# An antibody against an LSM domain protein

The surface this antibody covers is mostly beta strand, with a few adjoining loops. Leucines and aromatic rings lie among acidic side chains and a lysine, offering both nonpolar packing and polar partners. The target is an LSM domain protein from the Terrabacteria group, possibly one domain of a longer protein, and the binder is an antibody Fv.

Target: MKLWTYVDKNVRVILKNGKEFNGRVSGYDDEVANDNGEDCIYLDVGMELLYEFRESEIKSIEVLD

Starting design: VH: QVQLVQSGAEVKKPGASVKVSCKASGYTFTNHNINWVRQATGQGLEWMGWINPGSGKTGYAQKFQGRVTMTRNTSISTAYMELSSLRSEDTAVYYCARATFTEDGELLDYWGQGTTVTVSS VL: QSVLTQPPSVSAAPGQKVTISCSGSSSNIGSNGVSWYQQLPGTAPKLLIYDNNERPSGIPDRFSGSKSGTSATLGITGLQTGDEADYYCGTQEGPFSPYFVFGGGTKLTVL

Every structure and binding effect here comes from computation, and none is measured. Numbering runs sequentially along each chain, without an antibody numbering scheme. Each round makes substitutions in the parent, the best design so far, and is judged against it.

## CDR-H1 and its surroundings

Round 1. Should we expect heavy-chain H32->M to boost binding?

Result: No, expect a decline. The histidine both rests against target Y42 and hydrogen-bonds to it, whereas methionine keeps only the packing. Heavy-chain N31 gains a bond to the backbone of target Y28, apparently too little to compensate.

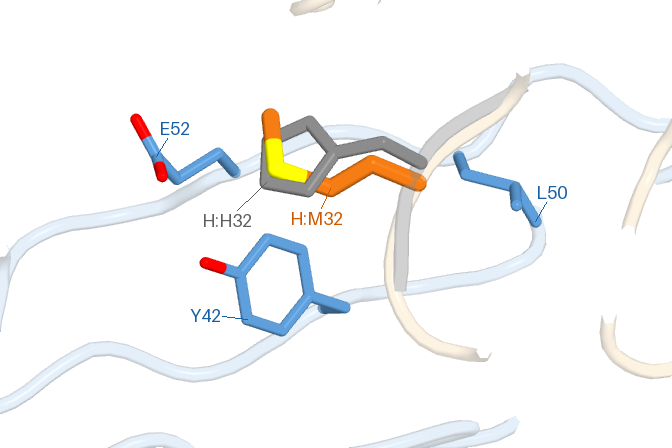
Heavy-chain H32->M, with the old side chain gray, the new one orange, and target Y42, L50 and E52 blue. Dashes in these pictures mark polar contacts in a single prediction; the text follows the consensus of the predictions, so the two can differ.

Round 2. How does heavy-chain N31->K affect the thermodynamic favourability of binding?

Result: It is predicted to go down sharply. Lysine stays against target Y42 but trades the hydrogen bond with target D29 for one with the backbone of target S26. Light-chain F96 gains contact with target M47, yet heavy-chain T100 leaves target E52 and heavy-chain E103 loses its salt bridge to target K19. The disturbance seems to spread into CDR-H3.

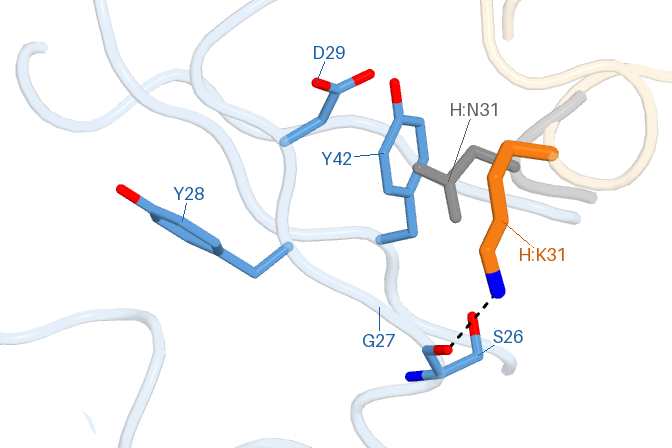
Heavy-chain N31->K with target S26, D29 and Y42.

Round 3. Does heavy-chain G26->K leave affinity intact?

Result: No, predicted affinity actually increases. Glycine and lysine both only graze target A33, and the one new contact is elsewhere, between light-chain P98 and target E48. Extra positive charge may suit this acidic surface, but the local contacts offer no explanation. This design becomes the parent.

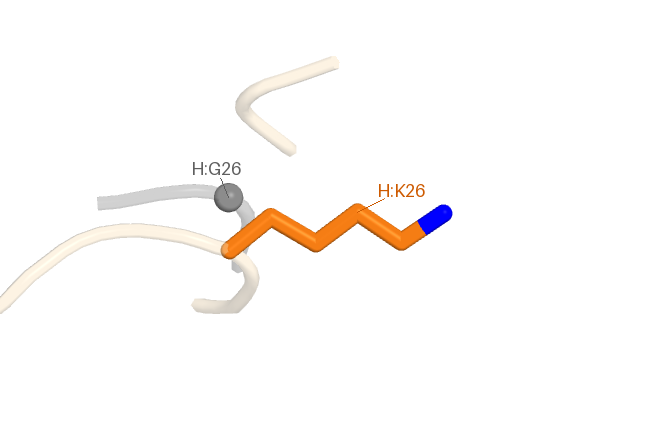
Heavy-chain G26->K, with no target residue near enough to draw.

Round 4. If we introduce heavy-chain N31->S, N33->F and T100->H, should the binder improve?

Result: No, expect a steep decline. In the parent, the two asparagines hydrogen-bond to target D29 and the backbone of target E48 respectively, and the threonine lies against target E52. The variant cannot be placed reliably on the target, so we can neither describe its contacts nor single out a culprit.

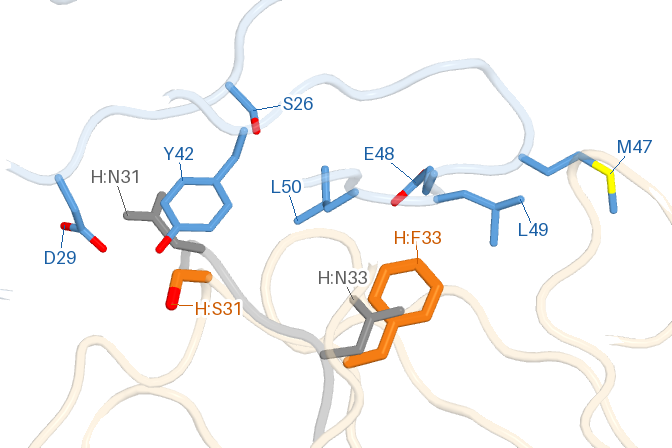
Heavy-chain N31->S and N33->F with target D29, Y42, E48 and L50.

## CDR-H3 and CDR-H2

Round 5. Is heavy-chain E103->F and L108->R, together with light-chain F96->G, an improvement or a regression?

Result: A large regression in predicted binding. The glutamate lies against target L15, K19 and F21, hydrogen-bonds to target N17 and pairs with the charge of K19. The variant adopts a different pose, with the phenylalanine over target Y42, L50, Y51 and E52. Heavy-chain 108 has no stable contact either way, and light-chain 96 skims a different patch. Losing a polar anchor could explain the shift, although three things change at once.

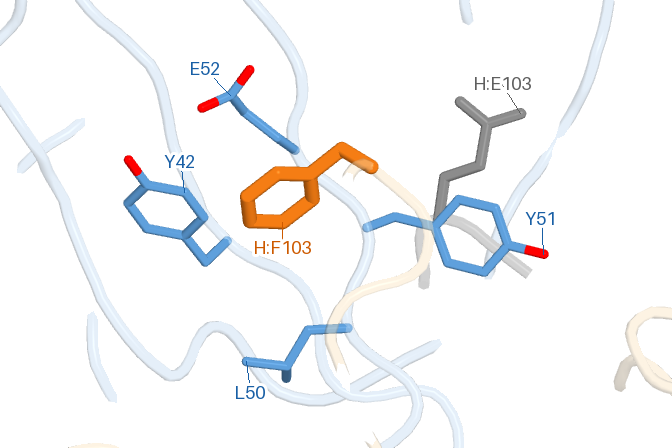
Heavy-chain E103->F with target Y42, L50, Y51 and E52, the old binder overlaid on the new pose.

Round 6. Should we expect heavy-chain S55->D to strengthen binding?

Result: No, weaker binding is expected. Serine hydrogen-bonds to target E48. Aspartate gives up that bond and sets one negative charge beside another, probably turning an attraction into a repulsion.

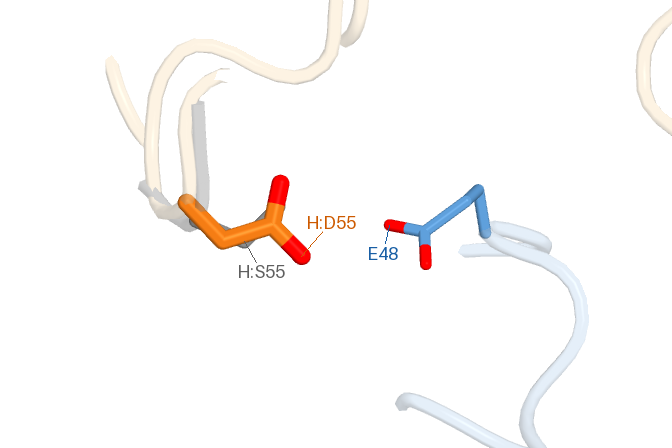
Heavy-chain S55->D with target E48.

Round 7. What happens to the favourability of binding with heavy-chain E103->D and light-chain P95->I?

Result: The computed favourability goes up. Aspartate keeps the glutamate's interactions with target L15, N17, K19 and F21 and adds a backbone hydrogen bond with K19, though it remains near the like charge of target E57. Light-chain 95 only brushes target L49 before and after. The shorter acid may fit better, but neither substitution is tested alone. Both are carried forward.

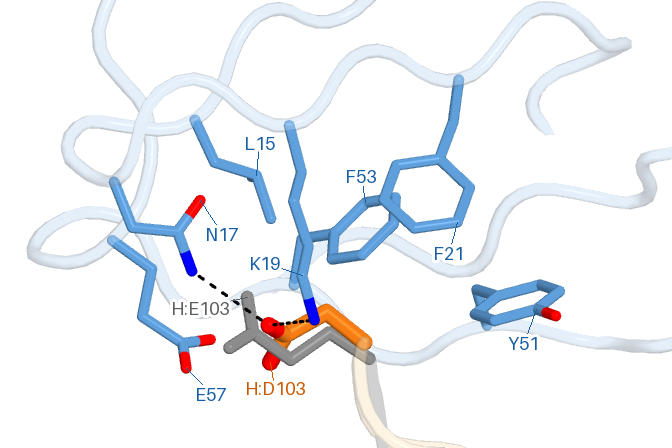
Heavy-chain E103->D with target L15, N17, K19, F21 and E57.

Round 8. Do heavy-chain S55->I and Y110->L leave affinity intact?

Result: No, predicted affinity drops a long way. Isoleucine touches target E48 but cannot replace the serine's hydrogen bond, and heavy-chain N52 loses its bond to the same glutamate. Leucine gives up the tyrosine's packing and hydrogen bond with target D35. A new contact between light-chain F96 and target Y51 seems a poor return for losses at two sites.

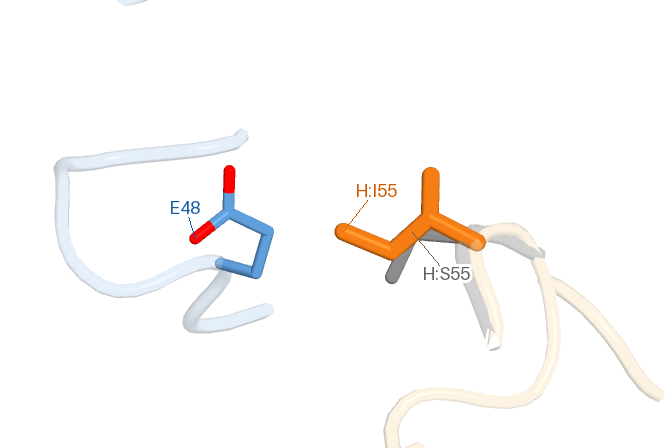
Heavy-chain S55->I with target E48.

Round 9. If we introduce heavy-chain Y110->F, should the binder improve?

Result: No, expect no meaningful change. Removing the hydroxyl removes the hydrogen bond to target D35, while the ring still lies against that residue. This suggests the bond is worth little, perhaps because water serves equally well as a partner. The parent keeps its tyrosine.

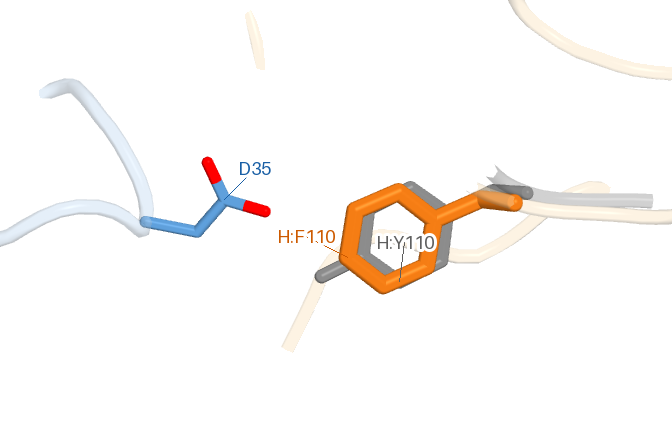
Heavy-chain Y110->F with target D35.

## Across the strands, from target E48 to K19

Round 10. Is heavy-chain N33->K with W50->N a step forward or back from the parent?

Result: A long step back in modelled binding. Lysine preserves the hydrogen bond to the backbone of target E48 and adds packing against target E48 and L50. Asparagine, however, loses the tryptophan's contact with E48. Light-chain P98 slips from target E48 and L49 to M47, while light-chain F96 settles against target L49. Removing the broad tryptophan ring is a plausible cause, but the lysine may contribute.

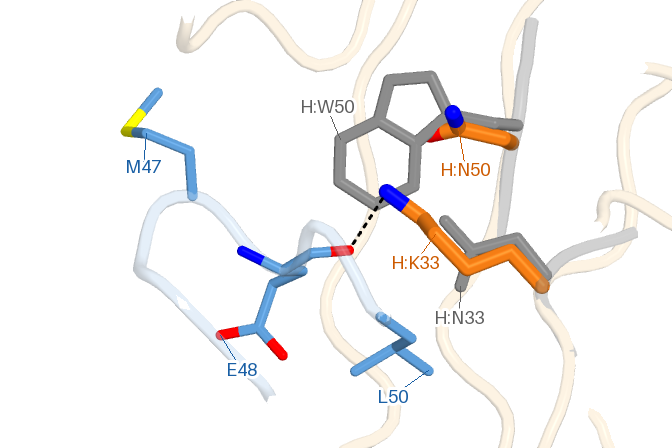
Heavy-chain N33->K and W50->N with target M47, E48 and L50.

Round 11. Should we expect a boost from heavy-chain N31->L and D103->L?

Result: No, expect binding to decline. Heavy-chain L31 lies against target S26, G27 and Y42, but neither it nor heavy-chain T28 now bonds to target D29. Heavy-chain L103 keeps the nonpolar neighbours, target L15 and F21, and loses the polar partners, N17 and K19. Elsewhere, packing is gained at target Y51 and lost at target E48 and L50. Nonpolar contact seems unable to replace the polar bonds at one or both positions.

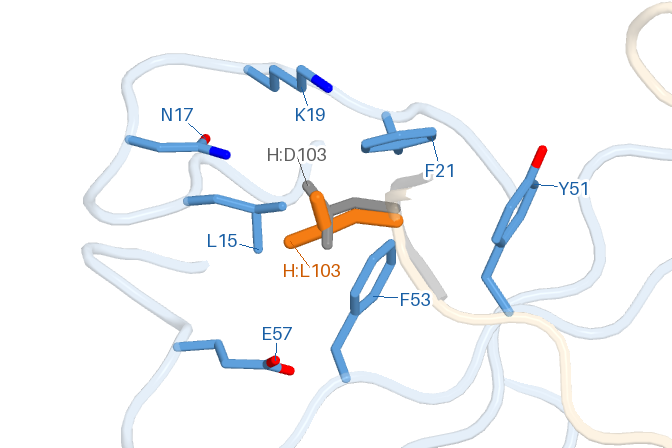
Heavy-chain D103->L with target L15, N17, K19 and F21.

Round 12. How is the favourability of binding affected by heavy-chain D103->Y with light-chain Q92->E and I95->P?

Result: It goes down in the prediction. Tyrosine spreads over target L15, K19, F21 and E57 without the aspartate's hydrogen bonds or salt bridge. The two light-chain positions have at most a glancing contact with target L49. Light-chain F96 gains packing there, while light-chain P98 leaves target E48. This again suggests that heavy-chain 103 needs an acid, though the light-chain substitutions could share the blame.

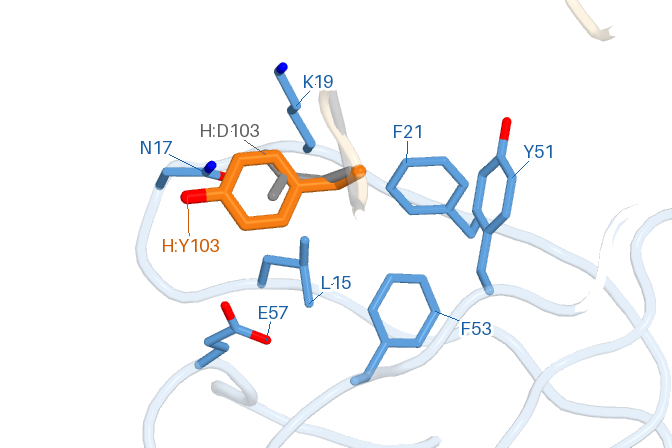
Heavy-chain D103->Y with target L15, K19, F21 and E57.

## Around target D29, D35 and E52

Round 13. Is affinity left intact by heavy-chain T28->K and T100->Q?

Result: No, computed affinity drops. Glutamine rests against target E52 as the threonine does. The visible loss is at heavy-chain 28, where the hydrogen bond to target D29 disappears and lysine finds no lasting partner. Putting a positive charge near an acid does not guarantee a salt bridge.

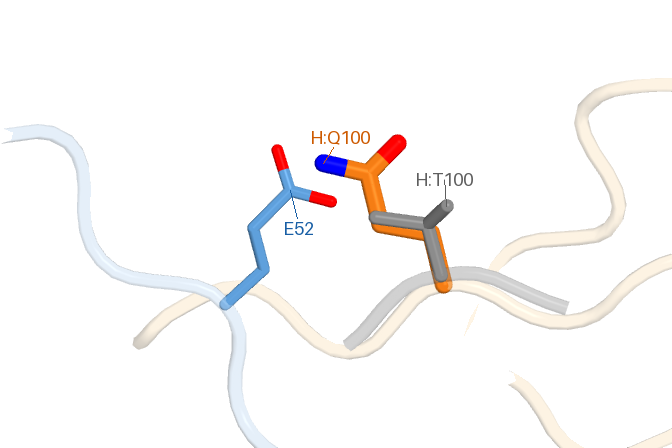
Heavy-chain T100->Q with target E52.

Round 14. If we introduce heavy-chain H32->R and D104->T with light-chain F96->R, should we expect improvement?

Result: No, a decline is predicted. Heavy-chain R32 keeps both interactions with target Y42 and adds salt bridges to target D35 and E52. Light-chain R96 reaches target F21, and heavy-chain V2 meets target D35. Against that, heavy-chain 104 loses its salt bridge to target K19, and light-chain P98 leaves target E48. The contacts do not readily explain the decline; the cost of stripping water from the arginines is one possibility.

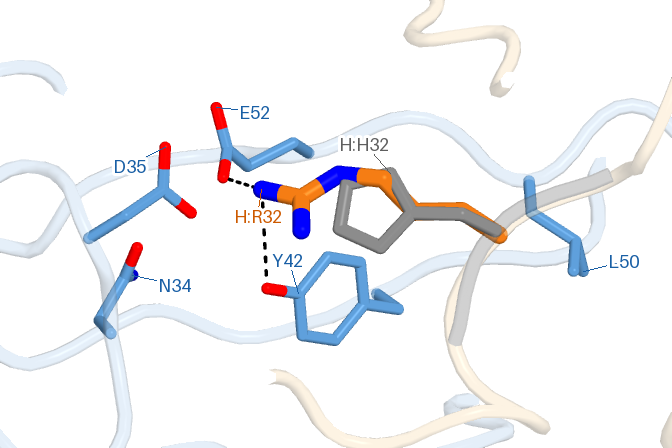
Heavy-chain H32->R with target D35, Y42 and E52.

## The loops around target E48 and L49

Round 15. Is light-chain Q92->Y an improvement or a regression over the parent?

Result: A large predicted regression. Glutamine only grazes target L49, tyrosine makes no stable target contact, and light-chain P98 comes away from target E48. So little visible change hardly accounts for the effect, though the bulky ring may disturb CDR-L3.

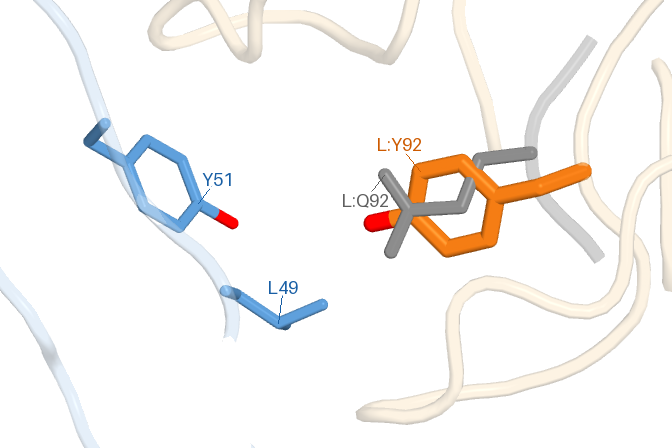
Light-chain Q92->Y with target L49 and Y51.

Round 16. Should we expect heavy-chain N31->E and N33->D to boost binding?

Result: No, expect a severe decline. The hydrogen bonds to target D29 and the backbone of target E48 vanish as the antibody takes a different pose. There the aspartate bonds to target N17 and forms a salt bridge with target K19, while the glutamate hardly reaches N17. Two added acids are probably unwelcome on the acidic patch that the parent's loop covers.

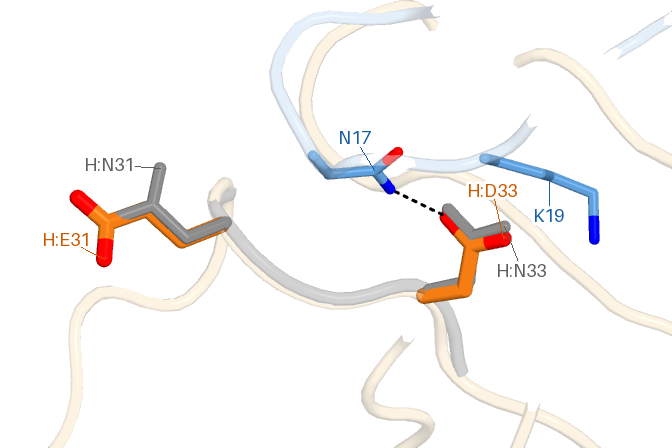
Heavy-chain N31->E and N33->D with target N17 and K19, the old binder overlaid on the new pose.

Round 17. How do heavy-chain N33->H and D104->L, with light-chain Y99->D, affect the favourability of binding?

Result: It is predicted to go up. Histidine keeps the hydrogen bond to the backbone of target E48 and adds packing against target E48 and L50. Leucine forfeits the salt bridge to target K19, heavy-chain F101 loses contact with target L49, and light-chain 99 has no steady partner on the target either way. The histidine's packing may help, but lysine makes similar contacts in round 10, which fares badly, and neither is tested alone. All three substitutions enter the parent.

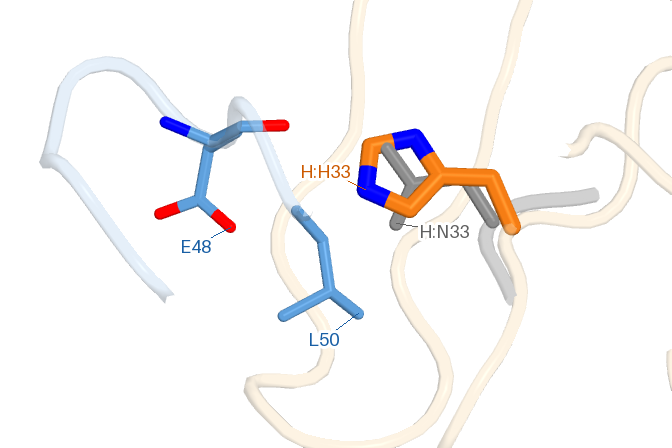
Heavy-chain N33->H with target E48 and L50.

Round 18. Do heavy-chain K57->D and light-chain F96->V leave affinity intact?

Result: No, modelled affinity falls steeply. Aspartate still touches target E48 but presents a negative charge where the parent has a positive one. Valine keeps the phenylalanine's contact with target M47. Repulsion is the likelier cause, echoing round 6, although the smaller light-chain side chain may also matter.

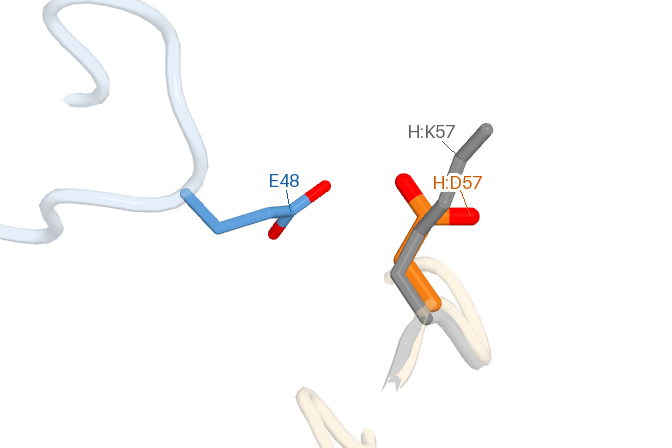
Heavy-chain K57->D with target E48.

## The whole interface

The best design is the one from round 17. It carries heavy-chain G26->K, N33->H, E103->D and D104->L with light-chain P95->I and Y99->D. Its predicted binding is far better than that of the starting design, and its interface is modelled with confidence.

Final design: VH: QVQLVQSGAEVKKPGASVKVSCKASKYTFTNHHINWVRQATGQGLEWMGWINPGSGKTGYAQKFQGRVTMTRNTSISTAYMELSSLRSEDTAVYYCARATFTDLGELLDYWGQGTTVTVSS VL: QSVLTQPPSVSAAPGQKVTISCSGSSSNIGSNGVSWYQQLPGTAPKLLIYDNNERPSGIPDRFSGSKSGTSATLGITGLQTGDEADYYCGTQEGIFSPDFVFGGGTKLTVL

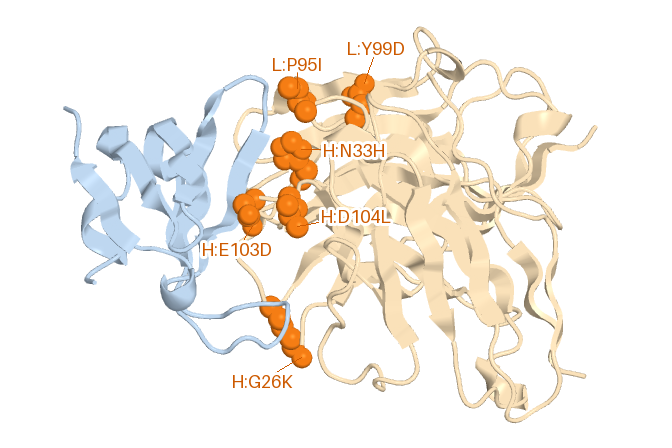
The final complex, with the target pale blue, the binder pale orange, and side chains that differ from the start as orange spheres.

So what does this target want? In CDR-H3, the predictions favour an acid at heavy-chain 103, aspartate in the best design, to engage target N17 and K19 while resting against target L15 and F21. The acid at heavy-chain 104 appears dispensable. Heavy-chain F101, never varied, lies against target L50 and Y51 and pairs its backbone with that of target E52. At heavy-chain 110, tyrosine and phenylalanine serve about equally.

Around target E48, they favour hydrogen-bond donors and packing surfaces: heavy-chain H33 for the backbone, N52 and S55 for the side chain, and W50 and K57 alongside. Light-chain F96 and P98 cover target M47 to L49. At target Y42, they favour heavy-chain H32, which both packs and bonds, next to heavy-chain N31. Every variant replacing that asparagine fares worse, although its bond to target D29 is absent from the final model. Lysine at heavy-chain 26 helps without a clear contact.

The predictions argue against new acids facing target D29 or E48, against trading polar bonds for nonpolar bulk, and against tyrosine at light-chain 92. Preferences drawn from combined substitutions remain less certain than those tested singly.